The binder covers the face of a β-sheet on an IPExxxVDY family protein from Streptococcus, a surface where aromatic and aliphatic side chains lie among polar and charged ones. It is a 77-residue minibinder that meets this surface with several strands and a helix.

Target sequence: MLGIELRIAINELVVIDRLLKLLDTSHQIDHSHFFYRNVDMDYSETINWKEYFSTPATGYLHLKRIFLGEYIEDAIIIISGNEDKVDFIIEFQAESLTNKEIKNIKNFILESDMSISDKDIEVFYEEY

Starting binder sequence: MKSDDSYEFLDGDNRISLYIFRRFDENGKLVWVFIIARRFDDDGDFYSRALEVKADKGFFSRILRFLKRFLRRIRRR

Here is the predicted structure of the unmutated complex.
Amino acid sequence: MLGIELRIAINELVVIDRLLKLLDTSHQIDHSHFFYRNVDMDYSETINWKEYFSTPATGYLHLKRIFLGEYIEDAIIIISGNEDKVDFIIEFQAESLTNKEIKNIKNFILESDMSISDKDIEVFYEEY
Amino acid sequence: MKSDDSYEFLDGDNRISLYIFRRFDENGKLVWVFIIARRFDDDGDFYSRALEVKADKGFFSRILRFLKRFLRRIRRR
């Protein structure tokens, strides 16, 4: 079983909401933890990301499914950063991924017109 | 951060913070463990991972594997 992680460097904070929409996360959140100044909050579509990341912060979403060109079940999104840098991280499990499947996943994100370039996306694999 | 336990340590030039939350049922039996791991590197990057796990008999090995993976990734950078 492989753990797959896509780490996306966020260049503009508005991209966070656009990624959540692209991944079809609406109504798919099983539970969430959004830590802000030592308070654990639930995810809200009204989060002000500029205020949220004015101090180091980490948000966590467990999703019943997401869309990455195909539906992936039981996925995790982590949105973590500070005023200088924010990462949008997608984690899920797979039995295997080919180089072509990885390229298709990256292209799904790159073709979304969100000011995300290839250099902003890293893919990691870890055995469980 | 309000957590049940927190730990801070150095791994080379990286500062690591771990935050652990526990959930118990009405009988006081542990049912969930949630862990946030945070890392600051030499460039000031902020990187985080999280693990949610049910408290079953195998949960401890899942936590250890998560931490090993998180720390191994730091060493690769």

All structures and binding effects here are computed, and only experiments could confirm them. Each variant is built on the reference, the best design so far, and compared with it. Mutations are always in the binder.

Ser48, in binder strand 4, rests against target Thr58. With Ser48Gln, computed binding goes down. No reliable binding arrangement emerges, perhaps because glutamine is too long for the space between the two sheets.

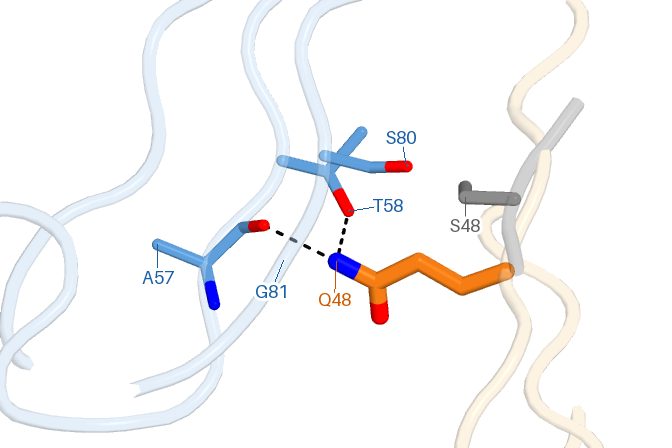
Ser48Gln near Thr58 and Ser80, with the old side chain gray, the new one orange and target residues blue. Each close-up shows one of several predicted models, with close polar atoms joined by dashes; some don't hold up in repeat predictions, and the text doesn't count them.

Ala50Trp enlarges a residue on the same strand that touches target Tyr60. The mutation is predicted to be deleterious. The binder's placement becomes uncertain, suggesting that an indole cannot fit where a methyl group does.

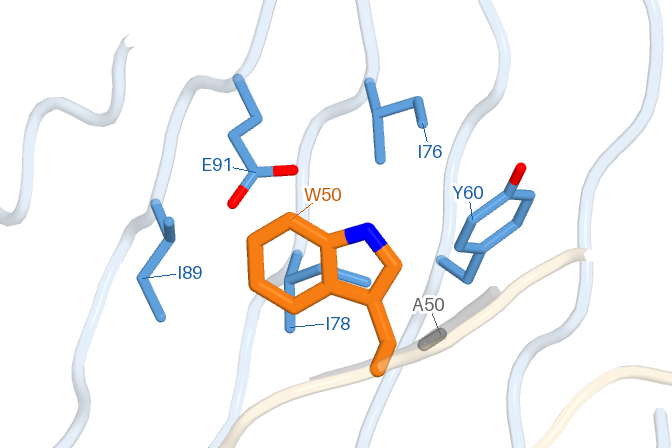
Ala50Trp near target Tyr60 and Ile78.

Asp45Asn and Phe46Ala together alter the start of strand 4, where the aspartate pairs with target Lys85 and the ring lies against target Pro56, Ser80 and Gly81. This variant is expected to be a weaker binder. It has no well-defined complex, and the lost charge, the lost ring or both could be responsible.

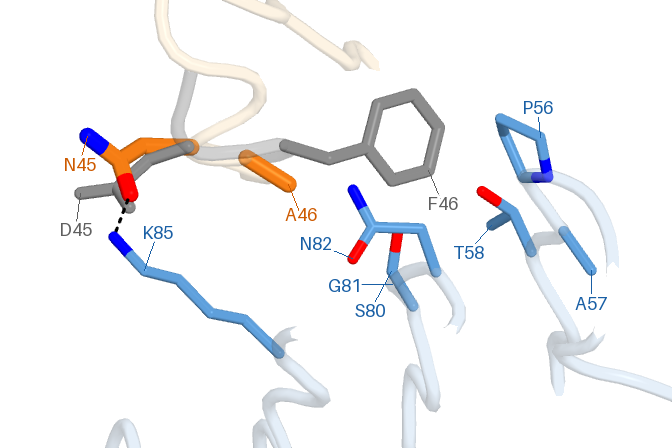
Asp45Asn and Phe46Ala near target Pro56, Ser80, Gly81 and Lys85.

Arg49Leu replaces a strand 4 arginine that forms salt bridges with target Glu5 and Glu91. Computed binding goes up sharply, and the variant becomes the reference. Leucine only grazes those glutamates and target Ile78 and Ile89, but a compact nonpolar group may suit this partly hydrophobic patch better than a long, charged one. Elsewhere, binder Lys2 and Arg23 gain contacts with target Asn38 and Asp40, respectively, while binder Arg69 loses its salt bridge to target Glu126.

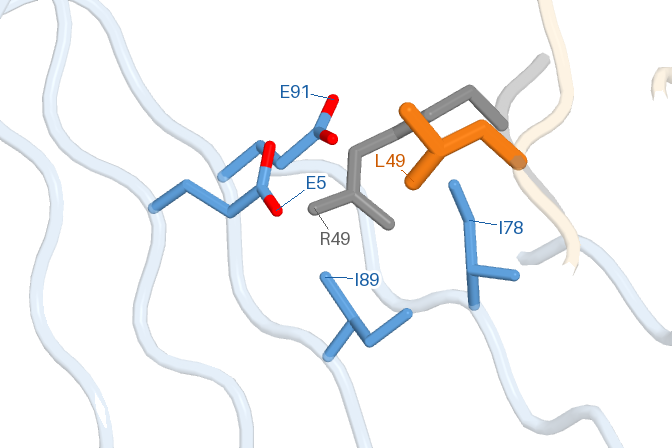
Arg49Leu near target Glu5, Ile78, Ile89 and Glu91.

Further along strand 4, Glu52 hydrogen-bonds to target His31 and His33 and touches Tyr60. Glu52Thr is predicted to impair binding severely. The binder has no dependable placement, plausibly because threonine is too short to reach both histidines.

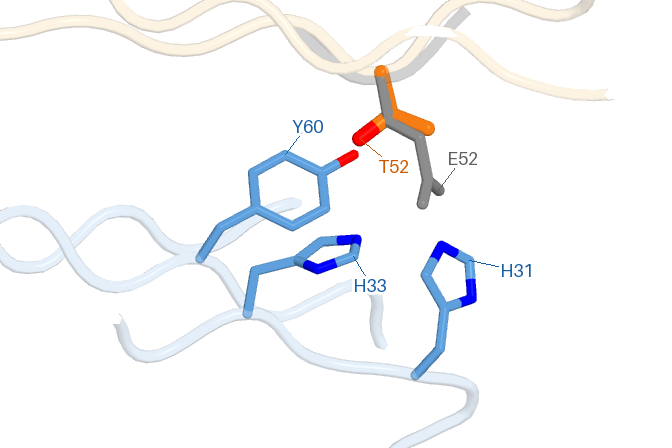
Glu52Thr, overlaid on the reference pose, near target His31, His33 and Tyr60.

Tyr47Phe removes the hydroxyl from a strand 4 residue that hydrogen-bonds to target Glu5 and leans on Arg7. The modelled interface improves, and the mutation is carried forward. The ring keeps target Arg7 and adds Ile89, so nonpolar packing may be worth more here than the hydrogen bond.

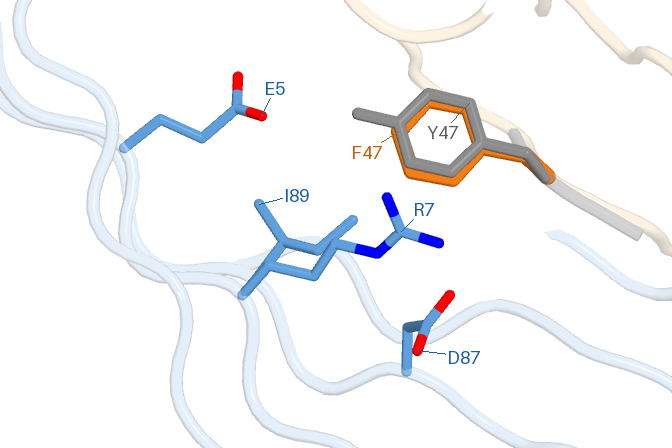
Tyr47Phe near target Glu5, Arg7 and Ile89.

In binder strand 3, Arg38 lies against target Pro56 and hydrogen-bonds to its backbone. Arg38Ile sends computed binding far down. Isoleucine finds no lasting partner and the binder shifts, its Phe34 leaving target His33 and Phe35 as strand 2 gains contacts. A hydrogen bond from position 38 may help hold the sheets in alignment.

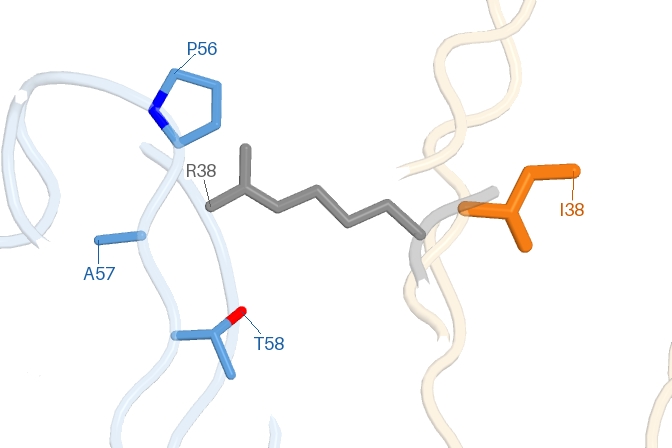
Arg38Ile near target Pro56, Ala57 and Thr58.

Lys2Tyr changes an N-terminal loop residue that contacts target Asn38, while Arg23Ile changes a strand 2 residue that brushes target His33 and Asp40. The pair is predicted to be strongly deleterious. Tyr2 lies against target Asp40, Ile23 skims target His33, and binder Ser48 trades target Thr58 for Arg7 and Ser80. That rearrangement may be costly, though neither mutation can be blamed alone.

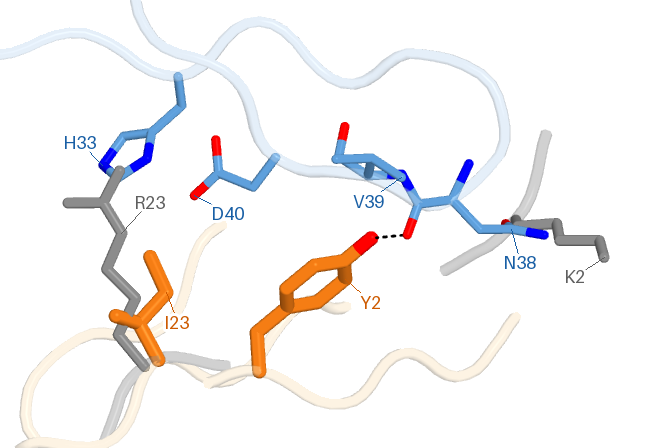
Lys2Tyr and Arg23Ile near target His33, Asn38 and Asp40, with the old binder overlaid on the new pose.

Leu51, in strand 4, makes only glancing contact with target Tyr60. Leu51Arg is predicted to be neutral, so the reference stays. Arginine reaches target Ile76 and pairs with Glu91, but the cost of desolvating the charges may cancel the gain.

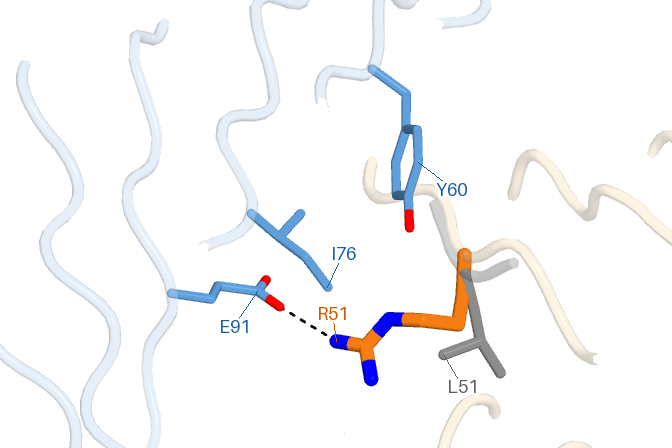
Leu51Arg near target Tyr60, Ile76 and Glu91.

Lys54Pro affects a strand 4 residue with no persistent target contact. Computed binding is essentially unchanged, and the mutation is not kept. Proline also lacks a partner, which may explain the tolerance, although the binder's helix loses contacts with target Tyr128 and Glu126.

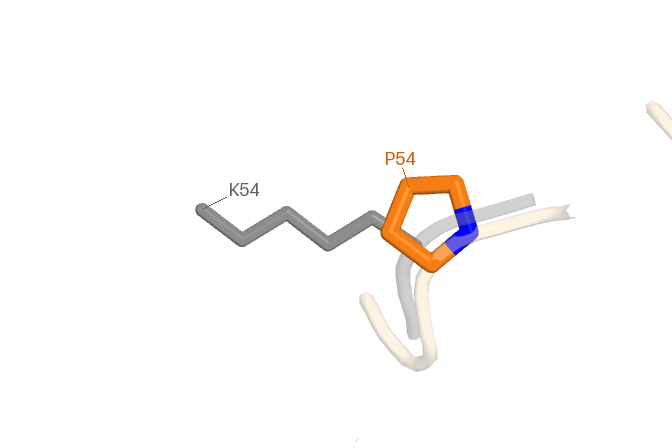
Lys54Pro, with no target residue close enough to be drawn.

Glu52Asn puts an amide in place of the carboxylate that bonds to target His31 and His33. The variant is expected to be a much weaker binder. Its placement is unresolved, as with threonine, suggesting that polarity cannot substitute for glutamate's reach or charge.

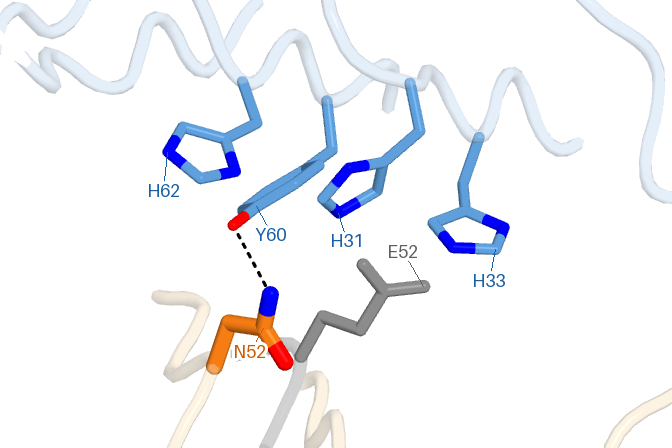
Glu52Asn near target His31, His33, Tyr60 and His62.

Lys2Ala trims the loop residue beside target Asn38, and Glu52Lys reverses the charge facing the target histidines. Together they are predicted to impair binding greatly, and no convincing complex forms. Losing Glu52 is the likely cause, given the single mutations there, but Lys2Ala may contribute.

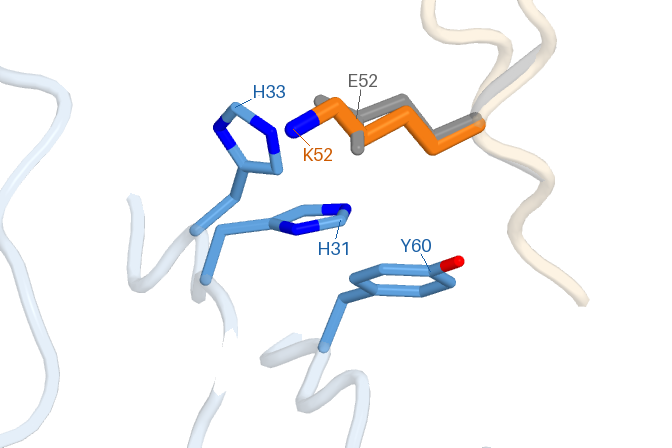
Glu52Lys, overlaid on the reference pose, near target His31, His33 and Tyr60.

Ile36Val and Arg38Gln both lie in strand 3, where isoleucine touches target Phe35 and Thr58 and arginine bonds to the backbone of target Pro56. The combination is predicted to be beneficial and becomes the reference. Valine retains both contacts, and glutamine hydrogen-bonds to target Thr58, perhaps providing the polar anchor that Ile38 cannot. Binder Met1 and Ser3 also pair backbone to backbone with target Asp40 and Asn38, and binder Tyr19 meets target Phe35. The two mutations' contributions cannot be separated.

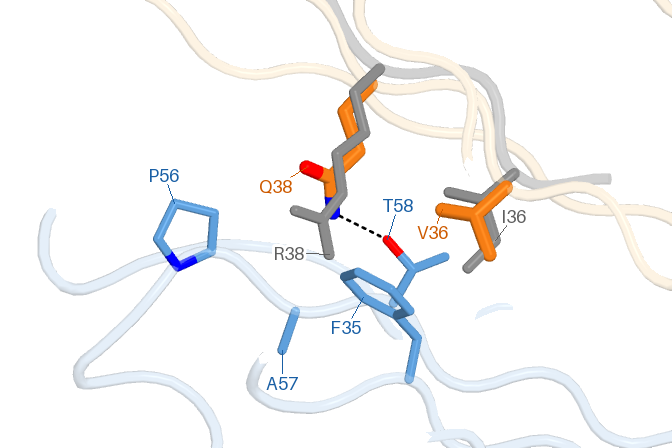
Ile36Val and Arg38Gln near target Phe35, Pro56 and Thr58.

Lys2Leu and Leu49His change two lightly engaged residues, the first near target Asn38 and Val39, the second near target Ile78, Ile89 and the adjacent glutamates. The modelled interface deteriorates. Histidine bonds to target Glu5 and touches Ile78, while Leu2 remains marginal. Binder Gln38 and Arg69 lose their links to target Thr58 and Glu5, which may outweigh the new bond.

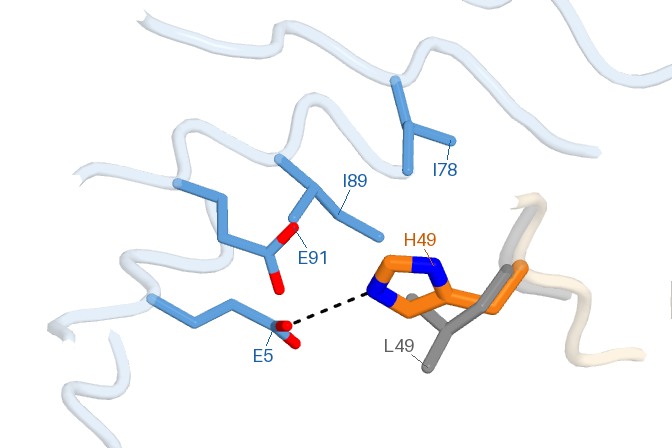
Leu49His near target Glu5, Ile78, Ile89 and Glu91.

Phe34His alters a strand 3 ring that sits against target His33 and Tyr60. It comes with Arg73Trp in the helix, where arginine pairs with target Glu5 and Glu126 and touches Phe124. Computed binding drops steeply, leaving no clear binding arrangement. Either a more polar ring at 34 or the missing charge at 73 could explain this.

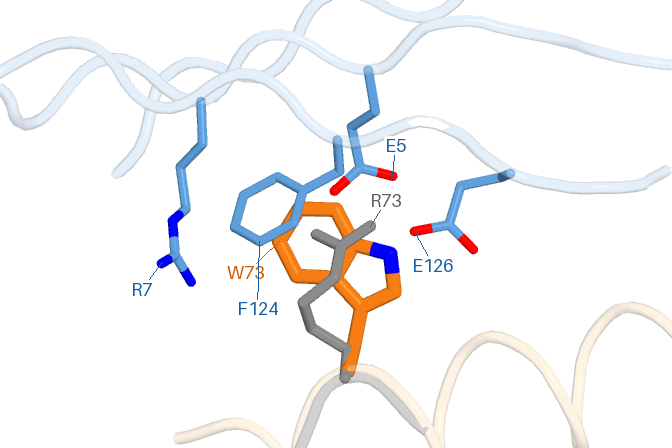
Arg73Trp, overlaid on the reference pose, near target Glu5, Arg7, Phe124 and Glu126.

Arg77Glu reverses the charge of the binder's C-terminal residue, which has no stable partner in the reference. Predicted binding holds about level, and arginine stays. Glutamate is likewise unengaged, so charge probably matters little here.

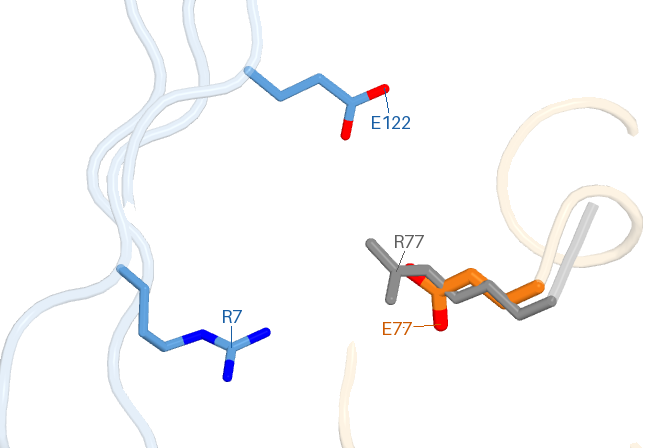
Arg77Glu near target Arg7 and Glu122.

Phe34Asp exchanges the ring against target His33 and Tyr60 for a short carboxylate. The modelled interface deteriorates badly, and the binder cannot be placed with confidence. Together with the variant containing His34, this suggests that the site needs a sizeable nonpolar surface.

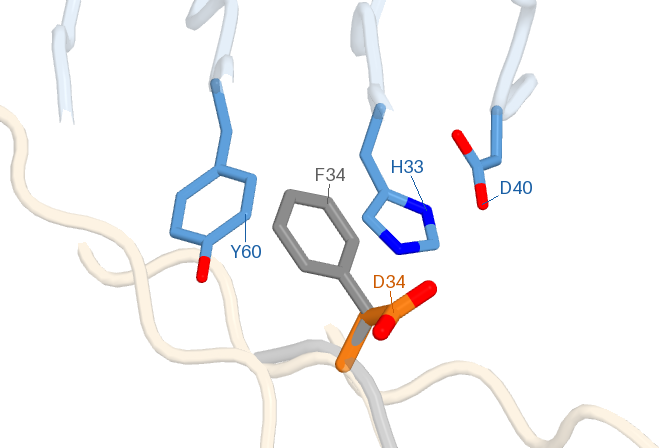
Phe34Asp, overlaid on the reference pose, near target His33, Asp40 and Tyr60.

Leu51Tyr introduces a ring where leucine skims target Tyr60. The variant is expected to bind about as well as the reference and is not adopted. Tyrosine makes the same faint contact, consistent with a tolerant position at the edge of the interface.

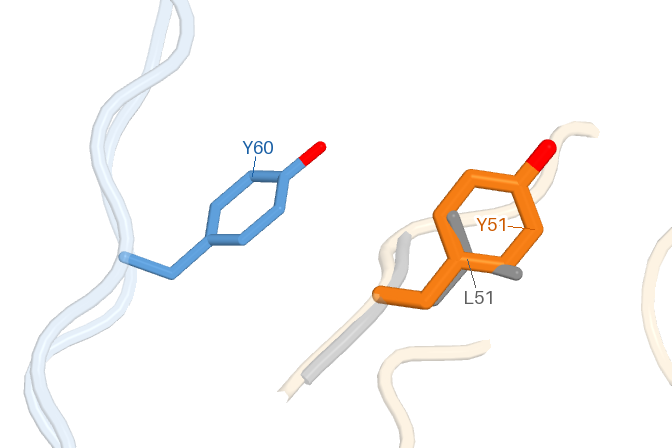
Leu51Tyr near target Tyr60.

The best design carries Ile36Val, Arg38Gln, Tyr47Phe and Arg49Leu. Its interface is modelled with confidence, and it is expected to be a much stronger binder than the starting design.

Final binder sequence: MKSDDSYEFLDGDNRISLYIFRRFDENGKLVWVFIVAQRFDDDGDFFSLALEVKADKGFFSRILRFLKRFLRRIRRR

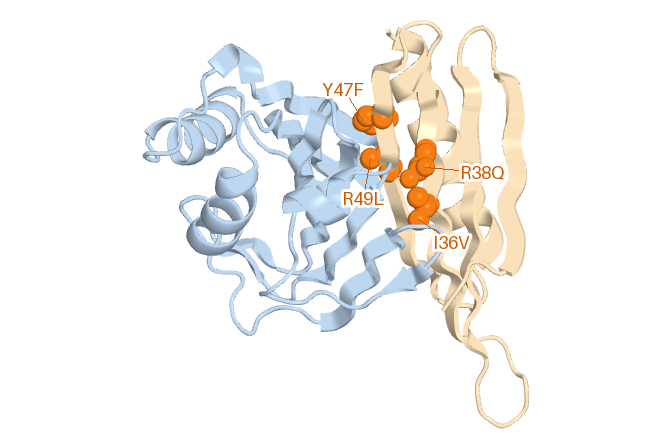
The final complex, with the target pale blue, the binder pale orange and side chains that differ from the start as orange spheres.

Against this target, the predictions favor an interface carried by binder strands 3 and 4. The clearest preferences are glutamate at 52, reaching target His31 and His33, and a nonpolar ring at 34, against target His33 and Tyr60. Position 38 does best with a hydrogen-bonding side chain, here glutamine alongside valine at 36. Small residues suit 48 and 50, opposite target Thr58 and Tyr60, while phenylalanine at 47 and leucine at 49 suit the patch around target Ile89. Binder Asp45, Phe46 and Arg73 appear worth keeping, although the evidence comes only from paired mutations.

The predictions disfavor shortening or neutralizing Glu52, placing an acid at 34, removing hydrogen bonding at 38 and adding bulk at 48 or 50. Positions 51, 54 and 77 tolerate the substitutions tried without benefiting, even when a new salt bridge forms at 51.